# Substitutions in a minibinder against an MBL fold metallo-hydrolase

The target is an MBL fold metallo-hydrolase from Bacteroidales.

Target sequence: MISVLTFNHFEVNCSVIFDQTKECVLVDVCCQTESERKELLDFIQKNELQVKHILLTHAHIDHVCGAGFITKEFNLPLELHKDGDTMIGLLDAQAEMMGFNIEGMEDVKFKYIDKNDIIKYGNSELIVLETPGHCAGSVCFYNQKESFVVVGDVLFQNSIGRTDLPTGNFDTLMKSIKENLFTLPDTTFVISGHGPATKIGYEKENNPFIN

Starting binder sequence: GRIELPDEPDPDPARMAAYVDDLFPRLFDQYGRRGDERILGRLRRIRALFEKHPEEVNLLYLWFREFVEAIQQ

Computed backbone of the complex, before any changes:
């Protein structure tokens, strides 16, 4: 099961992923205000979820800004691709220029994940897909059995991630989408970092930036 | 007046750093005349960030451009 909570002034989708065992994975925890932090914690408590992993699709400020809060809350590391280290090293610059609070980031412990790693929760798993082009170290989290993929800012309904920010590259993003997303089953549900969900088959046929 | 910013950083990091260094006196003068202490405080912190990350001037420029465009609106 996947539930989406939308936070901060960039309206980022935070994914809460769990199965019948109540074991839970959090992706892109991006809470900025006490009210938003409480909303996420209340959701976790109400559903009796046991958080096992805190994952990051990419280290842009609007996605990572809640990591200090959430890693401390559950005493877990933030899991991200090692190529995200450049953006992590510039979080202070990102935060100041984009108007984000990153309190507690100095205490965050990091754990690296890589392509084809398996993230387990209860009787379920996510496969890590490597998808650079929007941002260095960008990854997707694919649940094959439940047929969904969390893609961060790689692919959107009728759009793709921008490639003009630091570490972006259009040709790299196109290769990532075609080789690592469009090879998934057409019925695979896509959870994007912003905006509505979509499907792989729909985007293969209709996305104006791909075709 | 409004300061016009290039969409792309200068490919030469030294010219890019010099361009950014020239922007700060202009912005401090403009927002200093207005008495905008919030913006002045942010500009001082951002200048310190460029000094802290000198090897990343081209990356920082892209976010700085977004910041300057926002405060000029």
């Amino acid at each position: 099961m996947i539930s989406v909570l939308t936070f901060n002034h960039f309206e980022v989708n935070c994914s809460v992923i769990f199965d019948q065992t109540k074991e839970c994975v959090l992706v892109d925890v991006c809470c900025q205000t006490e009210s938003e932090r409480k909303e996420l914690l209340d959701f976790i408590q109400k559903n009796e979820l046991q958080v096992k992993h805190i994952l990051l699709t990419h280290a842009h400020i609007d996605h990572v800004c809640g990591a200090g809060f959430i890693t401390k809350e559950f005493n877990l590391p933030l899991e991200l691709h090692k190529d995200g280290d450049t953006m992590i090293g510039l979080l202070d610059a990102q935060a100041e220029m984009m108007g984000f609070n990153i309190e507690g980031m100095e205490d965050v412990k990091f754990k690296y994940i890589d392509k084809n790693d398996i993230i387990k929760y209860g009787n379920s798993e996510l496969i890590v897909l490597e998808t650079p082009g929007h941002c260095a170290g960008s990854v997707c989290f694919y649940n094959q059995k439940e047929s969904f993929v969390v893609v961060g800012d790689v692919l959107f309904q009728n759009s793709i991630g921008r490639t003009d920010l630091p570490t972006g590259n259009f040709d790299t993003l196109m290769k990532s989408i075609k080789e690592n997303l469009f090879t998934l089953p057409d019925t695979t549900f896509v959870i994007s970092g912003h905006g509505p969900a979509t499907k792989i088959g729909y985007e293969k046929e209709n996305n104006p930036f791909i075709n | 007046g409004r300061i016009e910013l290039p969409d792309e950083p200068d490919p030469d990091p030294a010219r890019m750093a010099a361009y950014v260094d020239d922007l700060f006196p202009r912005l401090f003068d403009q927002y200093g005349r207005r008495g905008d202490e919030r913006i002045l405080g942010r500009l001082r912190r951002i200048r310190a960030l460029f000094e802290k990350h000198p090897e990343e001037v081209n990356l920082l420029y892209l976010w700085f451009r977004e910041f300057v465009e926002a405060i000029q609106q």

Every structure and binding verdict here comes from prediction rather than measurement.

## The periphery and the face toward target E96 and M97

Step 1 makes D7S/P25D in the binder. Neither D7, in a loop, nor P25, in helix 1, keeps a steady hold on the target. Of the starting design and the variant, neither is predicted to be the better binder, so the start remains the running best. S7 and D25 also stay off the target. Binder L60 loses its packing against target L90 and A93 at no apparent cost, which suggests those contacts are dispensable.

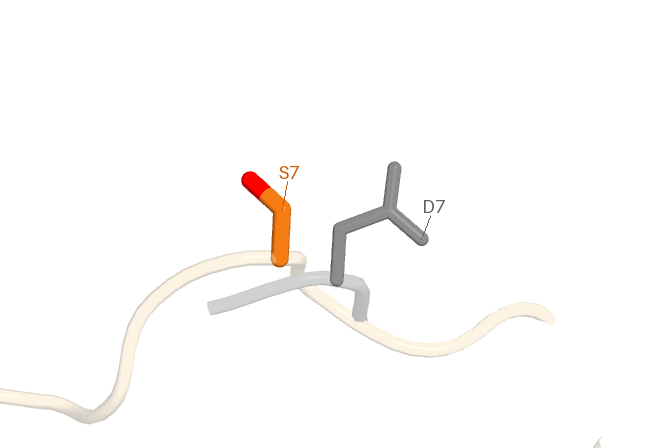
Binder D7S, with the old side chain gray and the new one orange; target residues, blue in close-ups, are too distant to be drawn here. Throughout, dashed lines are the polar contacts of just the one model drawn; the text goes by what most predictions agree on, which may be fewer bonds.

Step 2 makes R42E/L59V. In helix 2, R42 forms a salt bridge with target E96 and a hydrogen bond to its backbone, while L59 in helix 3 rests on target L90 and P166. Adding the pair is expected to make binding far weaker, and it is dropped. The variant has no reliable placement on the target. Charge reversal beside target E96 is the likely problem, though the shorter valine may contribute.

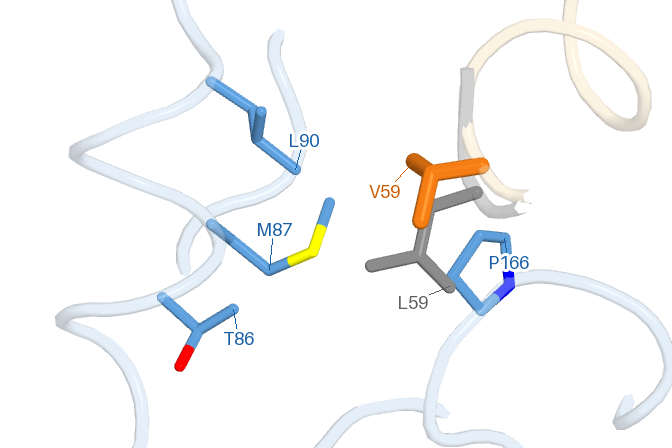
Binder L59V with target T86, M87, L90 and P166.

Step 3 makes F50W/K52A/F67Y. F50 in helix 2 and F67 in helix 3 both touch target M97, and K52 in helix 2 pairs with target D92. Relative to the running best, the set is predicted to strongly disfavor complex formation, and it is not kept. No dependable bound structure emerges. Alanine cannot form the salt bridge, and the larger, more polar rings may suit the methionine poorly.

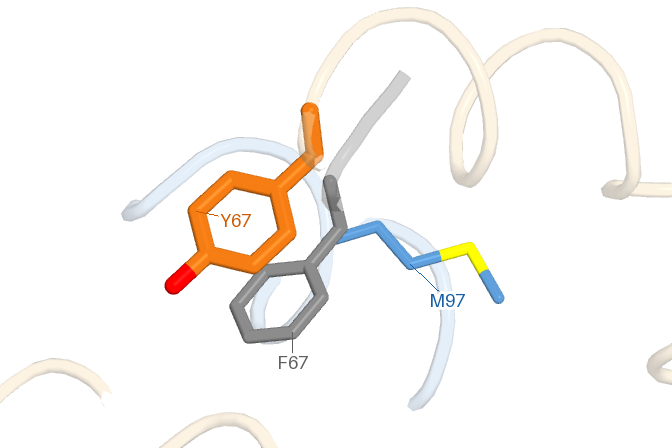
Binder F67Y beside target M97.

Step 4 makes R42K/L49I/L59F/F67M. R42 holds target E96, and L49 in helix 2 lies across target D92, A93 and E96. L59 touches target L90 and P166, and F67 touches target M97. Predicted binding verdict: much worsened, so the running best stands. K42 and M67 keep their partners, but I49 loses target D92, F59 loses target L90, and binder L60 leaves target L90 and A93. Charge and hydrophobicity are broadly conserved, so side-chain shape probably matters.

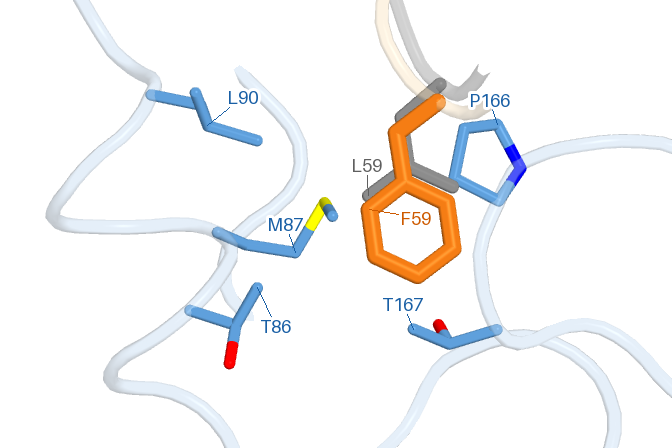
Binder L59F with target T86, M87, L90, P166 and T167.

Step 5 makes R45Y/K52R in helix 2, where R45 forms a salt bridge with target E96 and K52 forms one with target D92. Of the running best and this variant, the better predicted binder is by far the running best. The variant's position is too uncertain to assign contacts. Arginine retains the charge at position 52, so the loss of charge at position 45 is the more plausible cause.

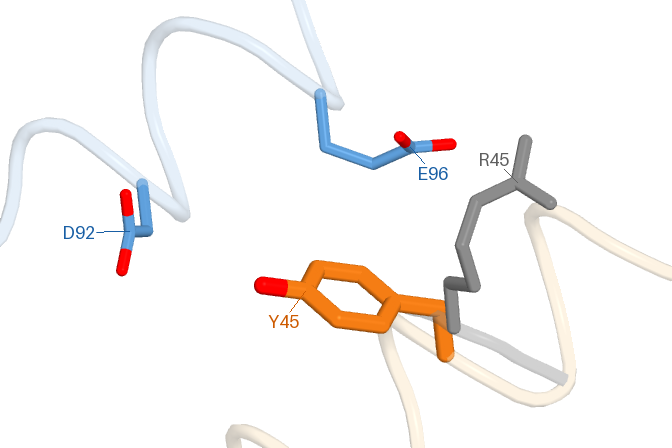
Binder R45Y with target D92 and E96.

## The connecting loop and the hydrophobic center

Step 6 makes Q30K/E56H. Q30 in helix 1 has no lasting target contact, and E56, in the loop between helices 2 and 3, leans on target L90. Adding the pair should tighten predicted binding, and the variant becomes the running best. H56 still touches target L90, K30 stays off the interface, and binder W63 gains target A93. A largely neutral ring may suit leucine better than a carboxylate does. Both substitutions also shift the binder's charge in the positive direction, which could help at an acidic site.

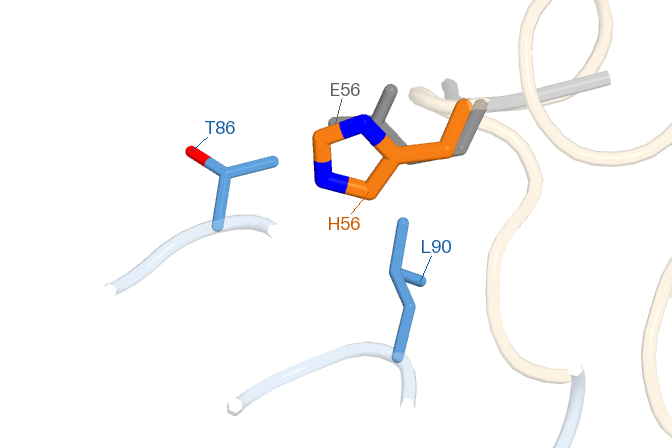
Binder E56H with target T86 and L90.

Step 7 makes R42N/R45A/L60I/F64K. Both arginines pair with target E96. In helix 3, L60 lies by target L90, A93 and M97, and F64 touches that same methionine. Relative to the running best, the set seems to disfavor the modelled complex heavily, and it is discarded. No trustworthy pose results. Removing both partners of target E96 and placing a charge by the methionine could each be costly.

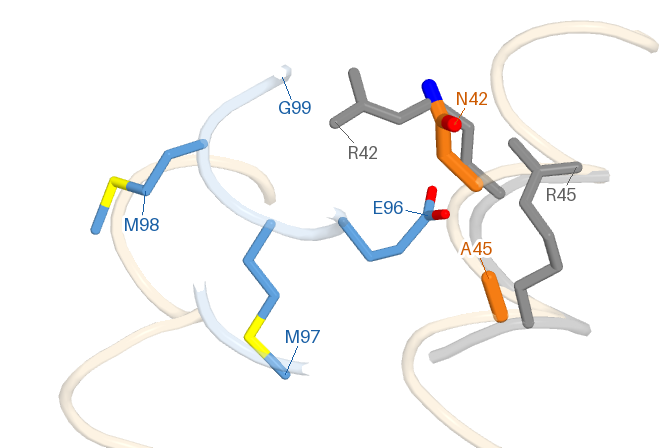
Binder R42N/R45A, with the variant laid onto the earlier design's pose, beside target E96, M97, M98 and G99.

Step 8 makes L59Y/L62V/W63M/F64M along helix 3. W63 spans target M87, L90, A93, Q94, M97, M98 and P166. L59 touches target L90 and P166, L62 target P166, and F64 target M97. Computed binding verdict: greatly worsened, and the set is dropped. Y59 adds target M87 and V62 keeps its contact, but M63 reaches only target M97 and M98, and M64 merely grazes target M97. Replacing two central rings with flexible chains probably leaves this patch underfilled.

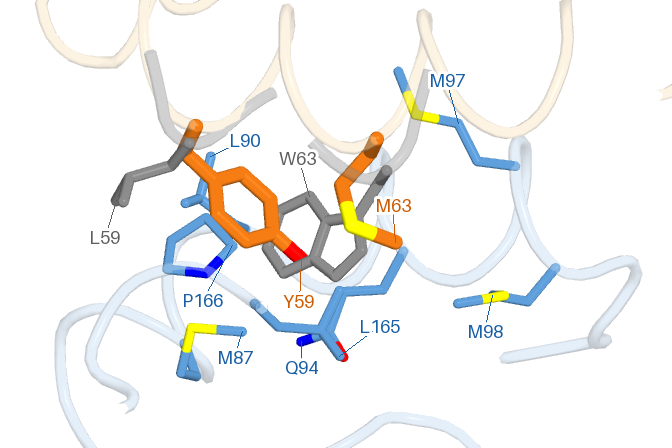
Binder W63M/L59Y with target M87, L90, Q94, M97, M98 and P166.

Step 9 makes P25A/P54A/W63F. The prolines, in helix 1 and the connecting loop, have no steady target partners, whereas W63 covers the broad central patch. Of the two designs, the variant is the better predicted binder, and all three substitutions carry forward. F63 meets target M87, Q94, M98 and P166, binder H53 gains packing against target D92, and the alanines stay off the target. The smaller ring may fit more comfortably despite touching less, or removing a proline may relax the backbone. The step does not separate these effects.

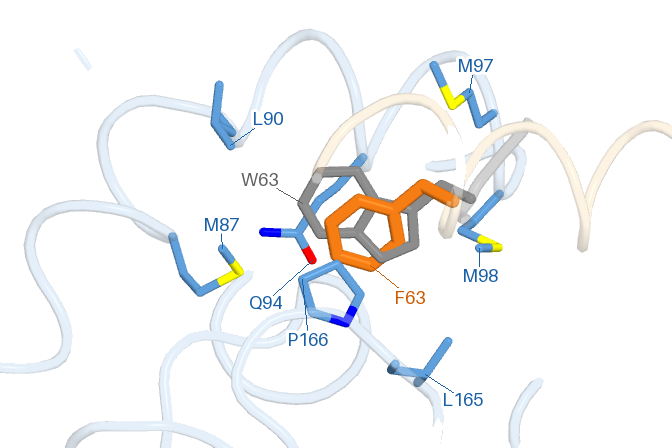
Binder W63F with target M87, L90, Q94, M97, M98 and P166.

Step 10 makes I46L/L62Y. I46 in helix 2 touches target M97, and L62 touches target P166. Adding the pair is predicted to weaken binding, so it is left out. L46 adds target E96 and Y62 keeps target P166. Binder F50 and L60 gain contacts, but binder F63 and E66 both lose target M98, and E66 also loses target L165. The new shapes may shift helix 3 away from that edge of the site.

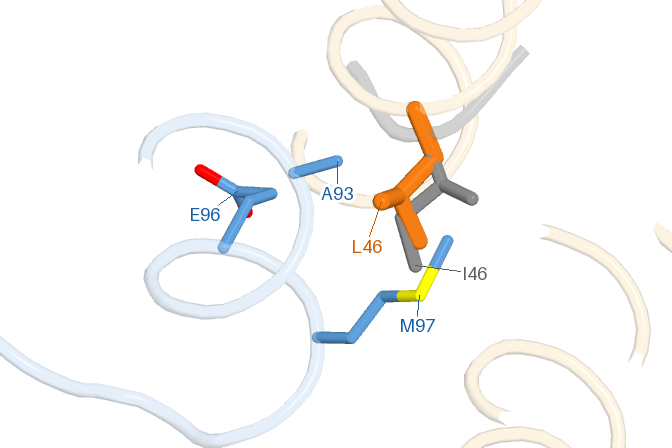
Binder I46L with target A93, E96 and M97.

Step 11 makes R42Y/R45Y/F63L/F67I. The arginines hold target E96, F63 fills the central patch, and F67 lies against target M97. Relative to the running best, the set is predicted to sharply disfavor complex formation, and it is not retained. The variant finds no well-defined bound position. Tyrosines cannot replace the salt bridges, and the smaller aliphatic side chains may cover the methionines less well.

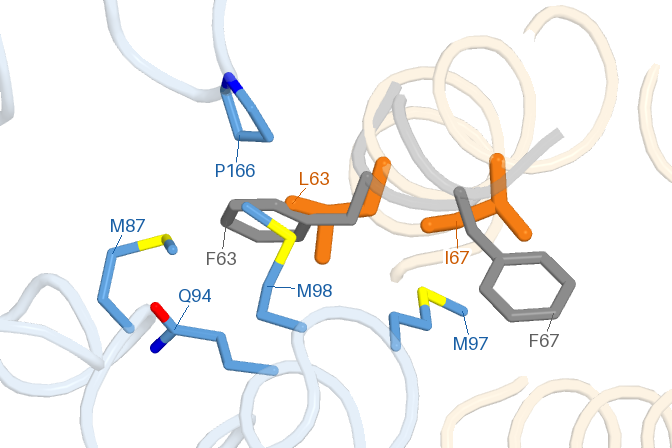
Binder F63L/F67I with target M87, Q94, M97, M98 and P166.

## Around target D92 and E96

Step 12 makes L49Y/F67V. L49 lies over target D92, A93 and E96, and F67 touches target M97. Predicted binding verdict: worsened, leaving the running best in place. Both new residues keep those partners, but binder R42 loses its salt bridge and hydrogen bond to target E96 and bonds to the backbone of target M97 instead. The cost may therefore be indirect, with altered packing displacing the arginine.

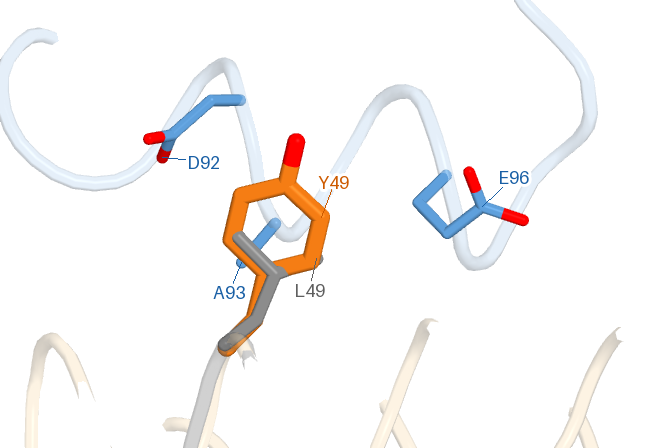
Binder L49Y with target D92, A93 and E96.

Step 13 makes H53N/L62W. Loop residue H53 touches target L90 and D92 and hydrogen-bonds to the latter, while L62 sits on target P166. Of the two designs, the running best is the better predicted binder by a wide margin. N53 retains only target L90. W62 spreads over target D164, L165 and P166, while binder F63 loses target P166 and binder E66 loses a salt bridge with target R162. Both the missing hydrogen bond and crowding by tryptophan are plausible causes.

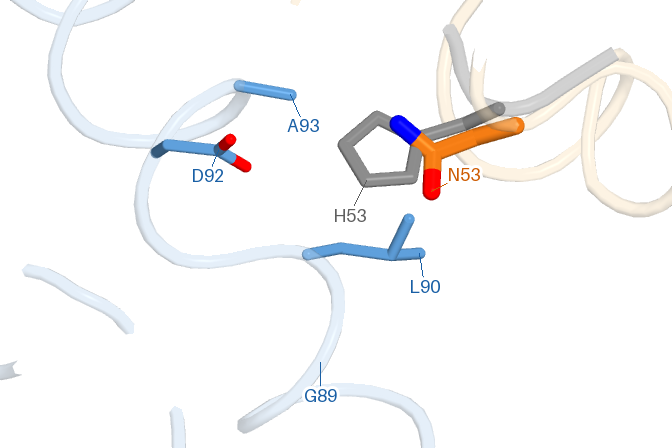
Binder H53N with target G89, L90, D92 and A93.

Step 14 makes R42E/L49R, replacing an arginine paired with target E96 and the leucine over target D92, A93 and E96. Adding these is expected to make binding much weaker, and neither is kept. As in step 2, which also carries R42E, no reliable complex appears. A new arginine nearby apparently cannot offset the reversed charge, and it may itself pack poorly.

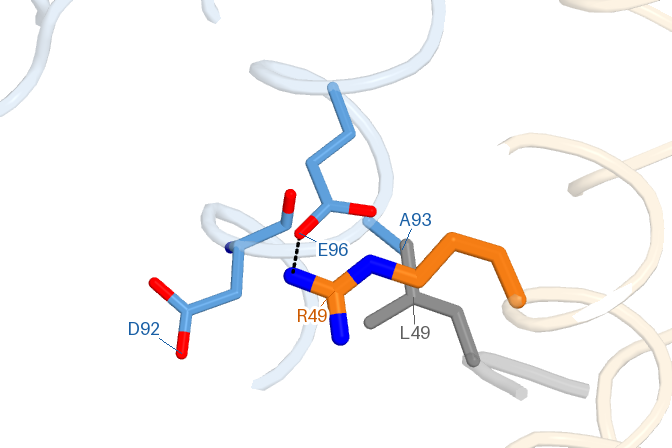
Binder L49R with target D92, A93 and E96.

Step 15 makes R45Y/H53Y. R45 pairs with target E96, and H53 touches target L90 and hydrogen-bonds to target D92. Relative to the running best, the pair seems to strongly disfavor the modelled complex, and it is dropped. Y53 keeps the histidine's contacts, adding target A93 and a hydrogen bond to the backbone of target G89. Y45 touches target E96 without a salt bridge, and binder L49 and F64 lose target D92 and M97, respectively. The added loop contacts probably cannot repay these losses.

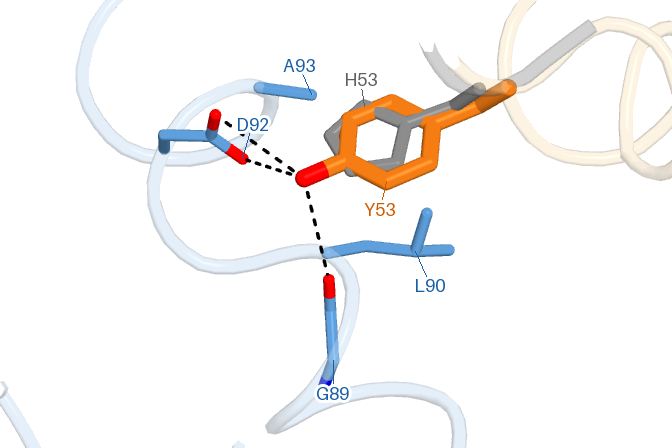
Binder H53Y with target G89, L90, D92 and A93.

Step 16 makes R45Q/K52R, changing the residues that form salt bridges with target E96 and D92, respectively. Computed binding verdict: worsened, so the running best holds. R52 preserves its bridge, while Q45 only rests against target E96. This again points to the charge at position 45, although no step changes that position alone.

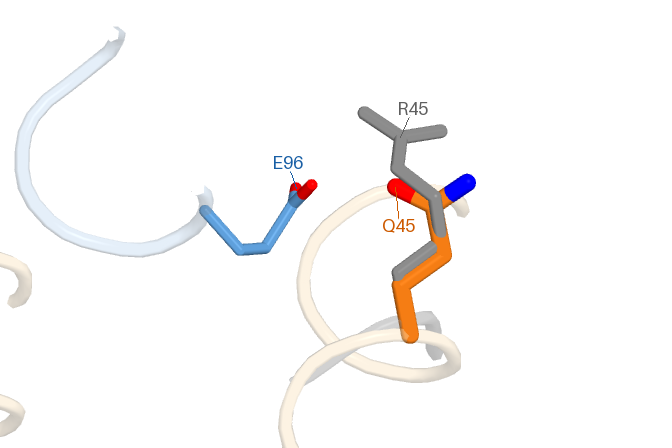
Binder R45Q beside target E96.

## Around target L90 and P166

Step 17 makes R45K/H56W/L60M/L62V. R45 pairs with target E96, H56 touches target L90, and L62 touches target P166. L60 now only brushes target L90, A93 and M97. Of the two designs, the better predicted binder is the running best. W56 adds target T86, M60 settles against target A93, and V62 adds target L165. However, K45 makes no salt bridge, and binder F63 and E66 lose target M98. Position 45 may need arginine's reach and geometry as well as its charge.

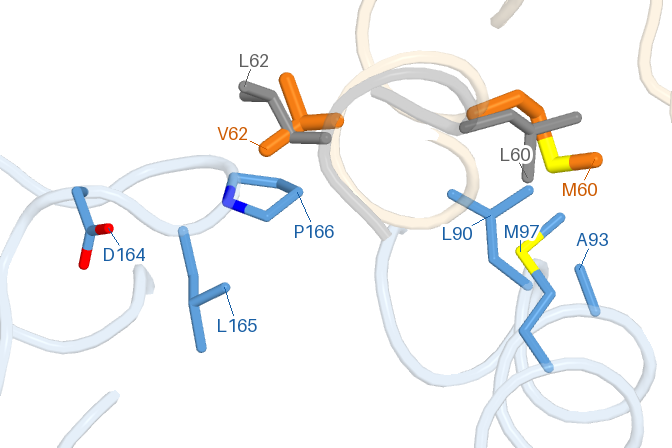
Binder L62V/L60M with target L90, A93, M97, D164, L165 and P166.

Step 18 makes M16T/F24L/L59Q/E69R. L59 touches target L90 and P166, whereas M16 and F24 in helix 1 and E69 in helix 3 have no steady target contact. Adding the set should make predicted binding tighter, and it becomes the running best. Q59 keeps both partners, T16 and L24 stay off the target, and R69 sits near the like charge of target R162. Binder F50 regains target M97 and binder L60 regains target L90 and A93, while binder F63 loses target M98. Subtle repacking may help, but the contacts do not clearly explain the gain.

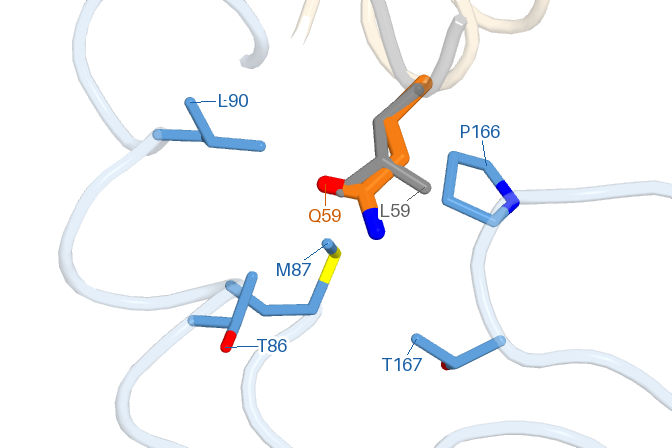
Binder L59Q with target T86, M87, L90, P166 and T167.

## The whole interface

The overall best is the step 18 design, which carries M16T/F24L/P25A/Q30K/P54A/E56H/L59Q/W63F/E69R and is predicted to bind far better than the start.

Final binder sequence: GRIELPDEPDPDPARTAAYVDDLLARLFDKYGRRGDERILGRLRRIRALFEKHAEHVNQLYLFFREFVRAIQQ

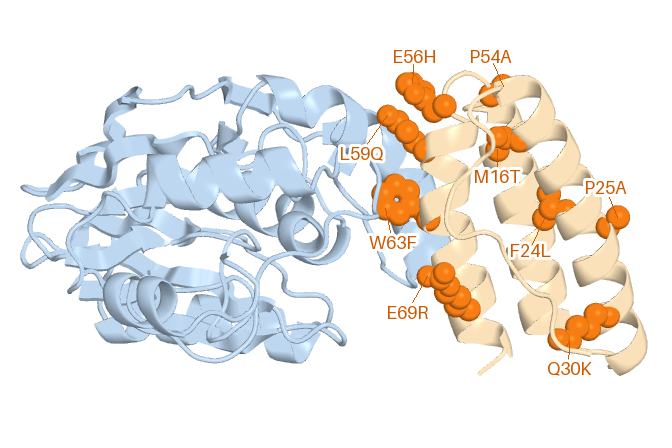
The final complex, with the target pale blue, the binder pale orange and the side chains that differ from the start as orange spheres.

The predictions favor a binder that engages the target's acidic residues while covering the hydrophobic patch beside them. Because every step combines substitutions, the preferences at single positions are inferences. On the polar side, they favor arginines at binder positions 42 and 45 for target E96, and a positive residue at 52 with histidine at 53 for target D92. Between these, binder L49 lies over target A93.

On the hydrophobic side, they favor binder I46, F50, L60, F64 and F67 around target M97, an aromatic ring at 63 (phenylalanine in the best design), and leucine at 62 against target P166. Binder positions 56 and 59, beside target L90, accept polar side chains such as histidine and glutamine.

The predictions disfavor variants that remove or reverse the charges facing target E96, replace the central rings with nonaromatic side chains, or put bulky rings at binder positions 49 or 62. Extra contacts at the rim do not appear to compensate when the salt bridges or central packing are disturbed.